The target was a BolA family transcriptional regulator from Pseudomonadota, possibly a single domain of the protein.

Target sequence: MQETRLELIKQRLTTALQPTVLIVEDESAKHHGHPGASTGMGHFAVTIASPLFKDHNLLECHRLVYDALGSLMQTDIHALKLKIIT

Starting binder, 88 residues: MSEEKKILVENVADTARNLLENGVPKGLDITLEGLPSKEAIDLFFDAMAFLYQMVVKGKTFDDAIREAEEKGQKEAAEIIKLVKEKVQ

Predicted complex (target, then binder):
């Protein structure tokens, strides 16, 4: 059942950006102590390449990813580490 | 200053320090944490668009503030002013 957040993130990014590379990792367990705290909001790392990044500078590419994630940034993602492959 | 604005300023300051120290692309390994609204995320990127020019065009914090004000982006200009104080 914890896979729902990971799959929501993957689905949102796939739909919006049609990525050629997409790696989404739940990094919540990497923190010291138990990651099962009550919130369930997570730390995620995303590595992504998309043909939609063409003709955008790197900062603009970051913005496109955050725009694609939309409300997940408020409901499911506490911290996001983002790596753009250009 | 509100808690939301404090979190926003911290995220911008951390990103700006990394960008100024490491340049592009390494300095744009962006990690955003705890931003509570779409408006805060939008303002983060609005402010960063001016700060990015410091590295790619050699502009200063004062250039970034002036340009944000000239474009009517008063909130971005205020964020950049606060970041200048934290970074310098």
């Amino acid at each position: 059942m914890q896979e729902t957040r990971l799959e929501l993130i993957k689905q949102r990014l796939t739909t919006a950006l049609q990525p050629t590379v997409l790696i989404v990792e739940d990094e919540s367990a990497k923190h010291h102590g138990h990651p099962g705290a009550s919130t369930g909001m997570g730390h995620f790392a995303v590595t992504i390449a998309s043909p939609l990044f063409k003709d955008h500078n790197l900062l603009e590419c970051h913005r496109l990813v955050y725009d694609a994630l939309g409300s997940l940034m408020q409901t499911d993602i506490h911290a996001l580490k983002l790596k753009i492959i250009t | 200053m509100s808690e939301e604005k404090k979190i926003l300023v911290e995220n911008v300051a951390d990103t700006a320090r990394n960008l100024l120290e490491n340049g592009v692309p390494k300095g744009l390994d962006i990690t955003l944490e705890g931003l509570p609204s779409k408006e805060a995320i939008d303002l983060f990127f609005d402010a960063m668009a001016f700060l990015y020019q410091m590295v790619v065009k050699g502009k200063t914090f004062d250039d970034a503030i002036r340009e944000a004000e000239e474009k009517g982006q008063k909130e971005a200009a205020e964020i950049i002013k606060l970041v200048k104080e934290k970074v310098q």

The site combined a helical surface of the target, bearing Leu58, Leu59, His62, Arg63 and Tyr66, with an adjacent loop and strand running from His78 to Leu82. The binder approached it with its second helix and the preceding loop. All structures were modelled, and every statement about binding came from a computed assessment of the interface rather than a measurement. Each design was compared with the parent sequence, the best obtained up to that point.

## Design 1

Pro25Asp changed a binder loop residue that grazed target Leu58. Asp42Asn changed a helix residue that formed a salt bridge with target Arg63 but lay near the like-charged Asp67. When these edits were introduced, predicted binding improved, and this design became the parent sequence.

Asp25 made no steady contact. Asn42 lost the salt bridge but kept a backbone-mediated hydrogen bond to Arg63, while binder Leu28 gained packing against His62 and Glu33 a hydrogen bond to His78. Neither edit could be credited alone.

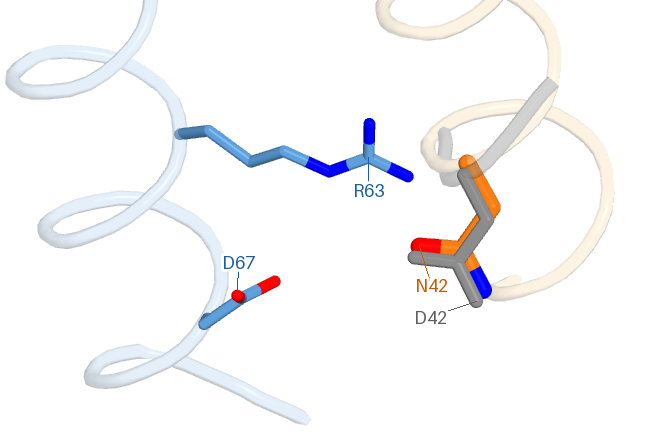
Asp42Asn beside target Arg63 and Asp67, with the old side chain gray, the new one orange and target residues blue. In every panel, a dashed line is a polar contact in that particular model; the text follows the consensus of the predictions, so the two can differ.

## Design 2

Ile30Leu and Glu33Gln altered the binder loop. Ile30 had packed against target His62 and paired its backbone with Leu82, while Glu33 had contacted His78 and Ala79. Their net effect was to reduce predicted binding.

Leu30 only brushed Leu80, and Gln33 retained Ala79 but lost His78. Leucine branches farther from the backbone than isoleucine, so shape may have mattered as well as hydrophobicity.

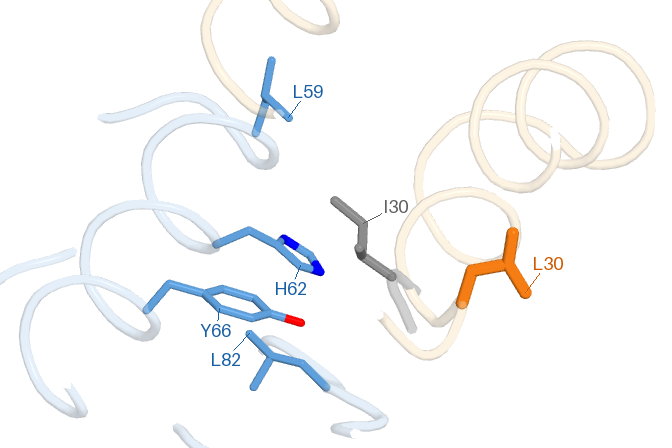
Ile30Leu with target Leu59, His62, Tyr66 and Leu82.

## Design 3

Ile30Ala shortened the side chain resting on target His62, and Met48Phe replaced a helix residue packed against Leu59. In terms of predicted binding, this was a large step backward from the parent sequence.

The complex could not be modelled reliably. Lost packing at position 30 and crowding by a rigid ring at 48 were both possible causes.

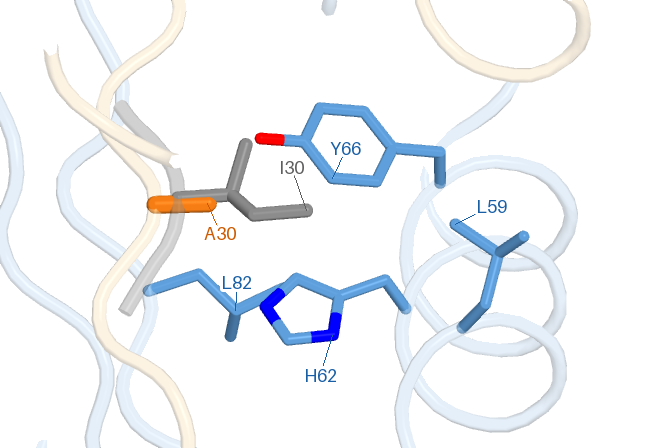
Ile30Ala with target Leu59, His62, Tyr66 and Leu82.

## Design 4

Val24Met and Gly34Leu enlarged two loop residues. Val24 had lightly touched target Leu58, and Gly34 had formed a backbone hydrogen bond with His78. The variant showed much poorer predicted binding.

Met24 packed against Leu58 and Leu34 kept the backbone bond, but the binder lost its Ile30–Leu82, Thr31–Lys81 and Glu33–His78 interactions. Glycine permits backbone angles that leucine disfavors, so the loop may have been strained.

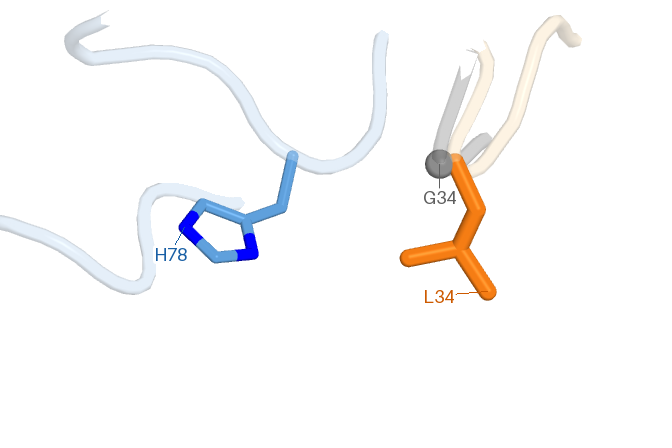
Gly34Leu beside target His78.

## Design 5

Val24Phe and Gly27Asp replaced loop residues that each made marginal contact with target Leu58. They yielded a binder predicted to grip the target less firmly than the parent sequence did.

Phe24 found no steady partner, Asp27 only skimmed Leu58 and Lys83, and the hydrogen bond from binder Glu33 to His78 disappeared. The added bulk and charge apparently brought no useful interaction.

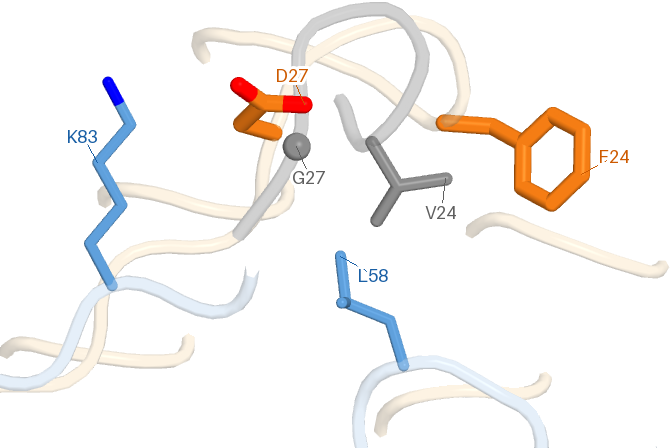
Gly27Asp and Val24Phe with target Leu58 and Lys83.

## Design 6

Leu32Ile changed a loop residue that packed against target Tyr66 and paired its backbone with Leu80. Pro36Leu changed one that grazed Gln74. Predicted affinity stayed about the same, and the parent sequence was retained.

Ile32 preserved both interactions, suggesting that another aliphatic side chain could serve here. Leu36 gained a backbone-mediated hydrogen bond to Gln74, perhaps offsetting the loss of contact between binder Glu33 and His78.

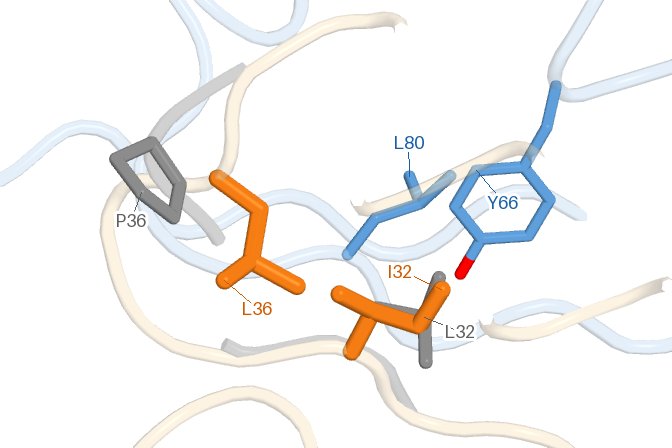
Leu32Ile and Pro36Leu with target Tyr66 and Leu80.

## Design 7

Leu32Tyr and Phe45Met changed two residues that packed against target Tyr66, with Phe45 of the second helix also covering Leu59, His62 and Arg63. When they were introduced into the parent sequence, predicted binding declined sharply.

Tyr32 kept its backbone bond but lost Tyr66, and Met45 lost His62. Binder Thr31, Glu33 and Asn42 also lost interactions. The hydrophobic center probably fitted less closely, through either edit or both.

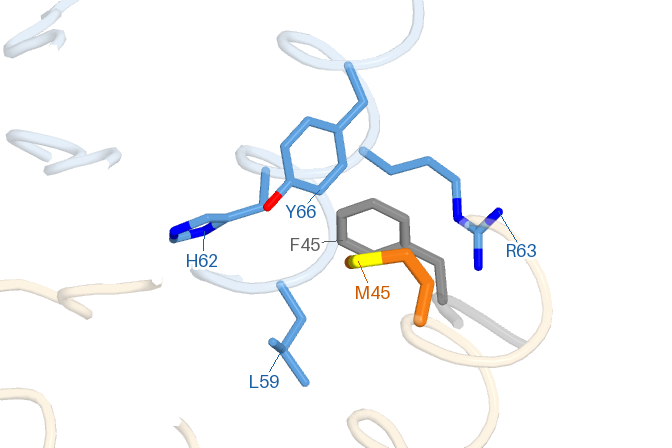
Phe45Met with target Leu59, His62, Arg63 and Tyr66.

## Design 8

Ile30Thr and Phe45Trp replaced two residues that lay against target His62, one from the loop and one from the helix. The effect was a large reduction in predicted binding.

Trp45 reached the same target residues as phenylalanine, but Thr30 made only glancing contacts along the strand, and binder Thr31 and Glu33 lost Lys81 and His78, respectively. Threonine may have been too small and polar, or the larger ring may have displaced the loop.

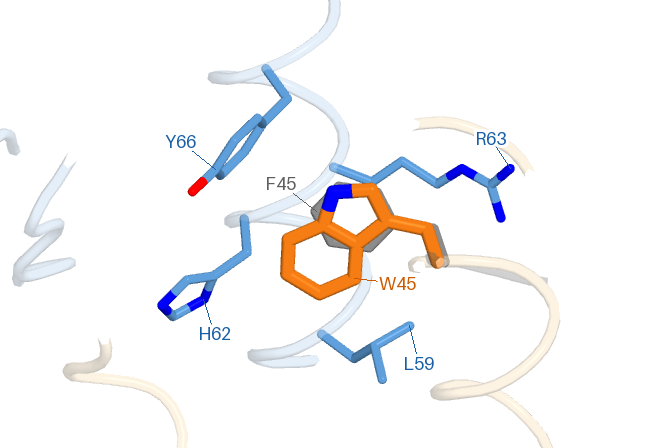
Phe45Trp with target Leu59, His62, Arg63 and Tyr66.

## Design 9

Ile30Phe put a ring in the loop position facing target His62, while Phe45Gln removed the ring spanning Leu59, His62, Arg63 and Tyr66. For predicted binding, the pair was a major setback relative to the parent sequence.

No dependable binding arrangement emerged. A polar amide was probably a poor substitute for the central phenylalanine, although a misfit at position 30 could also have contributed.

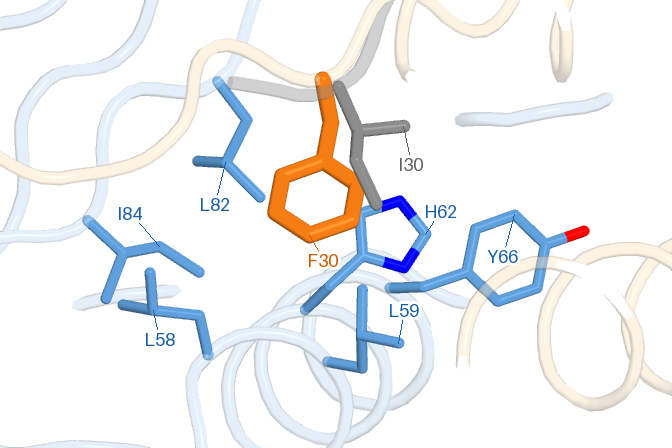
Ile30Phe with target Leu58, Leu59, His62, Tyr66, Leu82 and Ile84.

## Design 10

Leu35Gly removed a loop side chain that brushed target Met73 and Gln74. Asn42Asp restored the original charge to the residue hydrogen-bonded to Arg63. The variant showed better predicted binding and became the parent sequence, carrying Asp25 forward.

Asp42 recovered its salt bridge with Arg63, despite the nearby Asp67. Gly35 lightly touched Ile77 and His78 as well, binder Pro36 gained a backbone-mediated hydrogen bond to Gln74, and Ile41 packed against Tyr66. Meanwhile, Ile30 and Leu32 lost their backbone pairing with the strand, and Thr31 lost Lys81. Glycine may have let the loop settle differently, but its contribution was not separated from that of the charge.

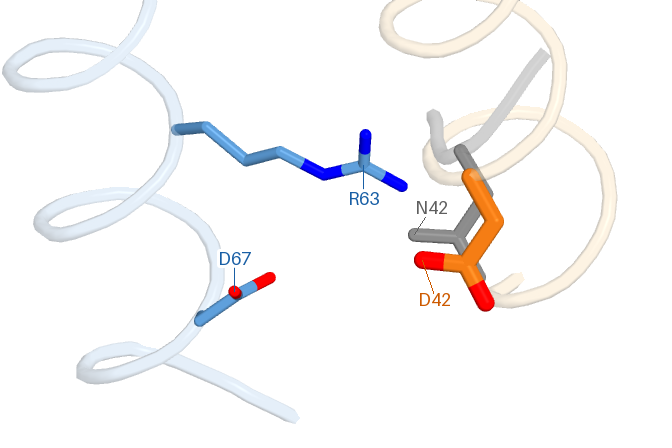
Asn42Asp beside target Arg63 and Asp67.

## Design 11

Leu28His replaced a loop residue that packed against target Leu58, Leu59 and His62 and made a backbone-mediated hydrogen bond to His62. Phe45Asp replaced the central ring on the adjoining surface. They yielded a binder expected to hold the target far less firmly.

The complex was too uncertain for contacts to be assigned. Burying polar or charged groups against a largely nonpolar patch would likely have been costly.

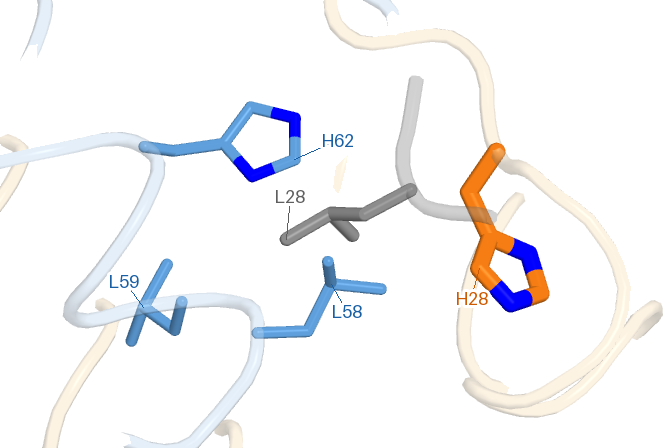
Leu28His with target Leu58, Leu59 and His62, the variant laid onto the earlier design's pose.

## Design 12

Gly27Phe and Leu28Trp placed aromatic rings in consecutive loop positions, where Gly27 had grazed target Leu58 and Leu28 had covered Leu58, Leu59 and His62. Predicted affinity went down steeply.

Phe27 made no lasting contact. Trp28 kept Leu58 and the hydrogen bond but no longer packed against Leu59 or His62, suggesting a poorer fit. Renewed backbone pairing with the strand and a contact between binder Asp29 and Lys83 did not compensate.

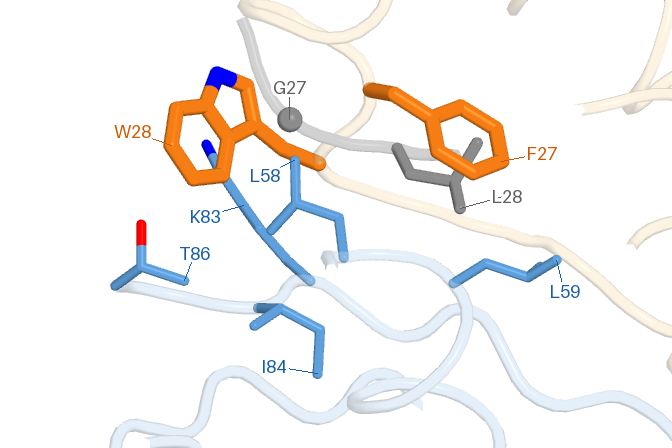
Leu28Trp and Gly27Phe with target Leu58, Leu59, Lys83, Ile84 and Thr86, the old binder laid onto the new pose.

## Design 13

Ala16Leu changed a first-helix residue with no steady target contact, and Leu32Met changed the loop residue resting on target Tyr66. When both were introduced, predicted binding held roughly steady, and neither was carried forward.

Leu16 stayed out of the interface and Met32 maintained the packing, although binder Glu33 lost Ala79 and Gly34 lost its bond to His78. As with isoleucine, a nonpolar side chain near leucine's size appeared sufficient at position 32.

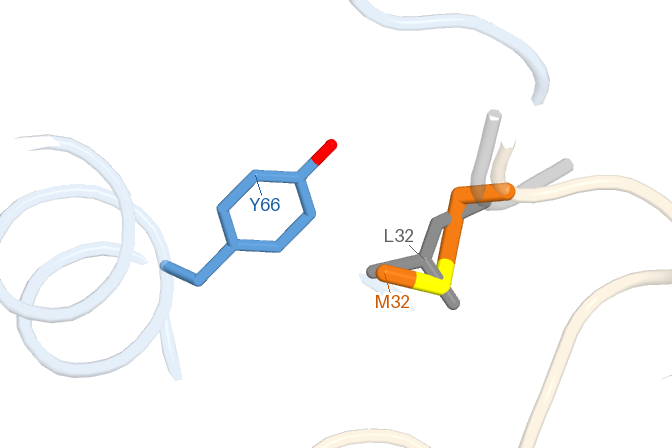
Leu32Met beside target Tyr66.

## Design 14

Ser37Gln in the loop and Ala49Phe in the second helix enlarged residues that lightly touched target Gln74 and Leu59, respectively. Their effect was to weaken predicted binding greatly.

Both new residues kept the same faint contacts, which therefore did not explain the result. A ring in place of alanine might have disturbed the binder's own packing.

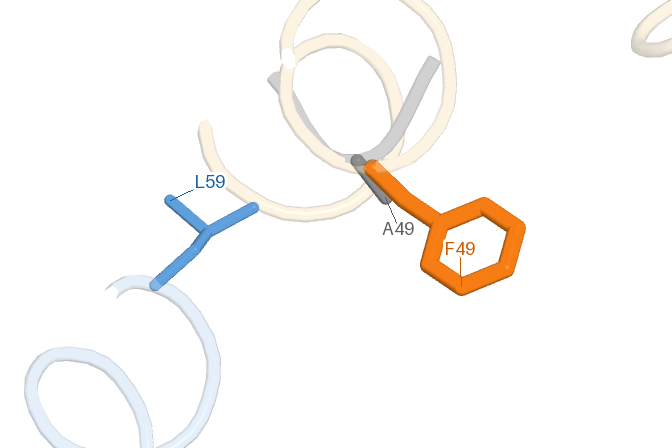
Ala49Phe beside target Leu59.

## Design 15

Gly34Leu altered the loop residue whose backbone bonded to target His78, and Met48Val shortened a helix side chain lying against Leu59. In terms of predicted binding, this design fell far behind the parent sequence.

Val48 still packed against Leu59, but Leu34 lost the bond and merely skimmed His78. Together with Design 4, this suggested a conformational need for glycine, although Gly34Leu was never tested alone.

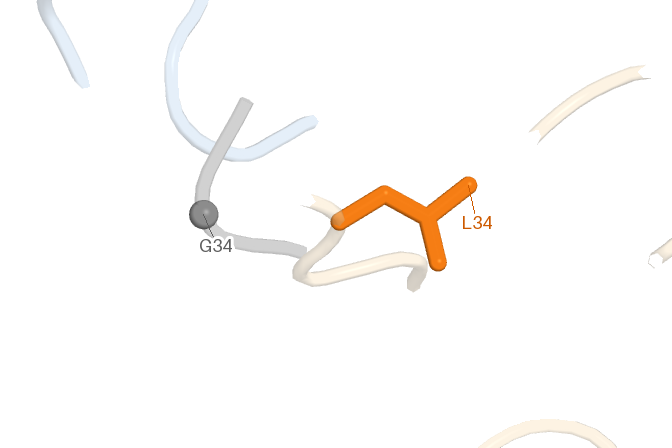
Gly34Leu, with the old binder laid onto the new pose and no target residue close enough to be drawn.

## Design 16

Val24Thr added a hydroxyl at the loop position grazing target Leu58, and Glu33Lys reversed the charge of the residue packed against Ala79. The variant showed poorer predicted binding.

Thr24 packed against Leu58, Lys33 retained Ala79, and binder residues 30 to 32 regained their strand interactions. The contacts did not account for the decline, though a positive charge near target Lys81 may have been unfavorable.

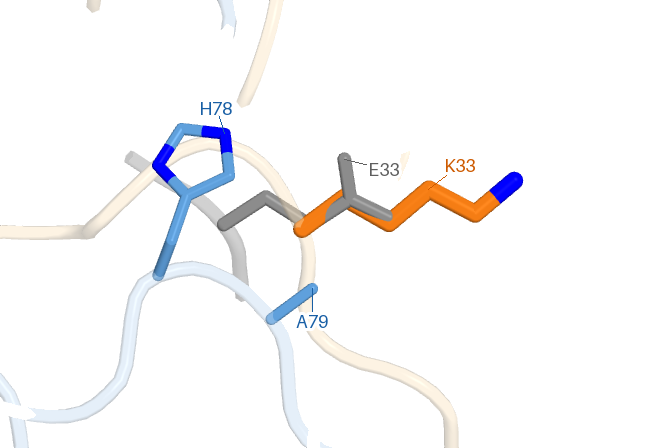
Glu33Lys with target His78 and Ala79.

## Design 17

Ile30Glu introduced an acid where the loop packed against target His62, and Lys38Arg changed a helix residue that brushed Gln74. They yielded a binder predicted to grip the target less firmly than the parent sequence did.

Glu30 made no steady contact, Arg38 only grazed Asp67 and Gln74, and binder Thr31 gained a hydrogen bond to Tyr66. Loss of isoleucine's packing was the likeliest cause, in keeping with the other replacements at this position.

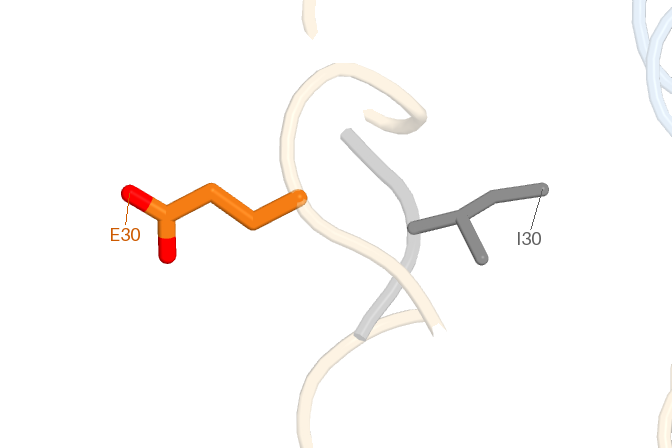
Ile30Glu, with the old binder laid onto the new pose and no target residue close enough to be drawn.

## Final design and preferences of the target

Design 10 was the best overall. It differed from the start only by Pro25Asp and Leu35Gly, had a confidently modelled interface, and was predicted to bind far better.

Final sequence: MSEEKKILVENVADTARNLLENGVDKGLDITLEGGPSKEAIDLFFDAMAFLYQMVVKGKTFDDAIREAEEKGQKEAAEIIKLVKEKVQ

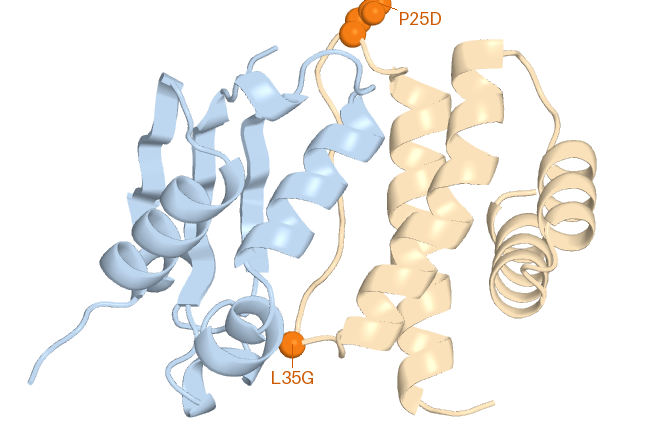
The whole final complex, with the target pale blue, the binder pale orange and the Pro25Asp and Leu35Gly positions marked by orange spheres.

Because edits came in pairs, the preferences at individual positions remained inferences. The predictions favored a closely fitted hydrophobic center, with binder Phe45 spanning target Leu59, His62, Arg63 and Tyr66, Leu28 covering Leu58, Leu59 and His62, and Ile30 against His62. Every design that replaced one of these three fared worse. Position 32 accepted leucine, isoleucine or methionine against Tyr66. Binder Ile41 added packing against Tyr66 and Met73, while Met48 and Tyr52 lay against Leu59.

Around this center, the best design paired binder Asp42 and Asp46 with target Arg63, although asparagine at 42 also appeared in an improved design. The predictions favored keeping Glu33 and Gly34 beside target Ala79 and His78, with Asp25 and Gly35 in the loop. They disfavored designs with polar residues in the hydrophobic center, leucine at 34, or aromatic rings at 24, 27, 28, 30, 32, 48 or 49, and additional backbone pairing with the target strand did not by itself signal better predicted binding.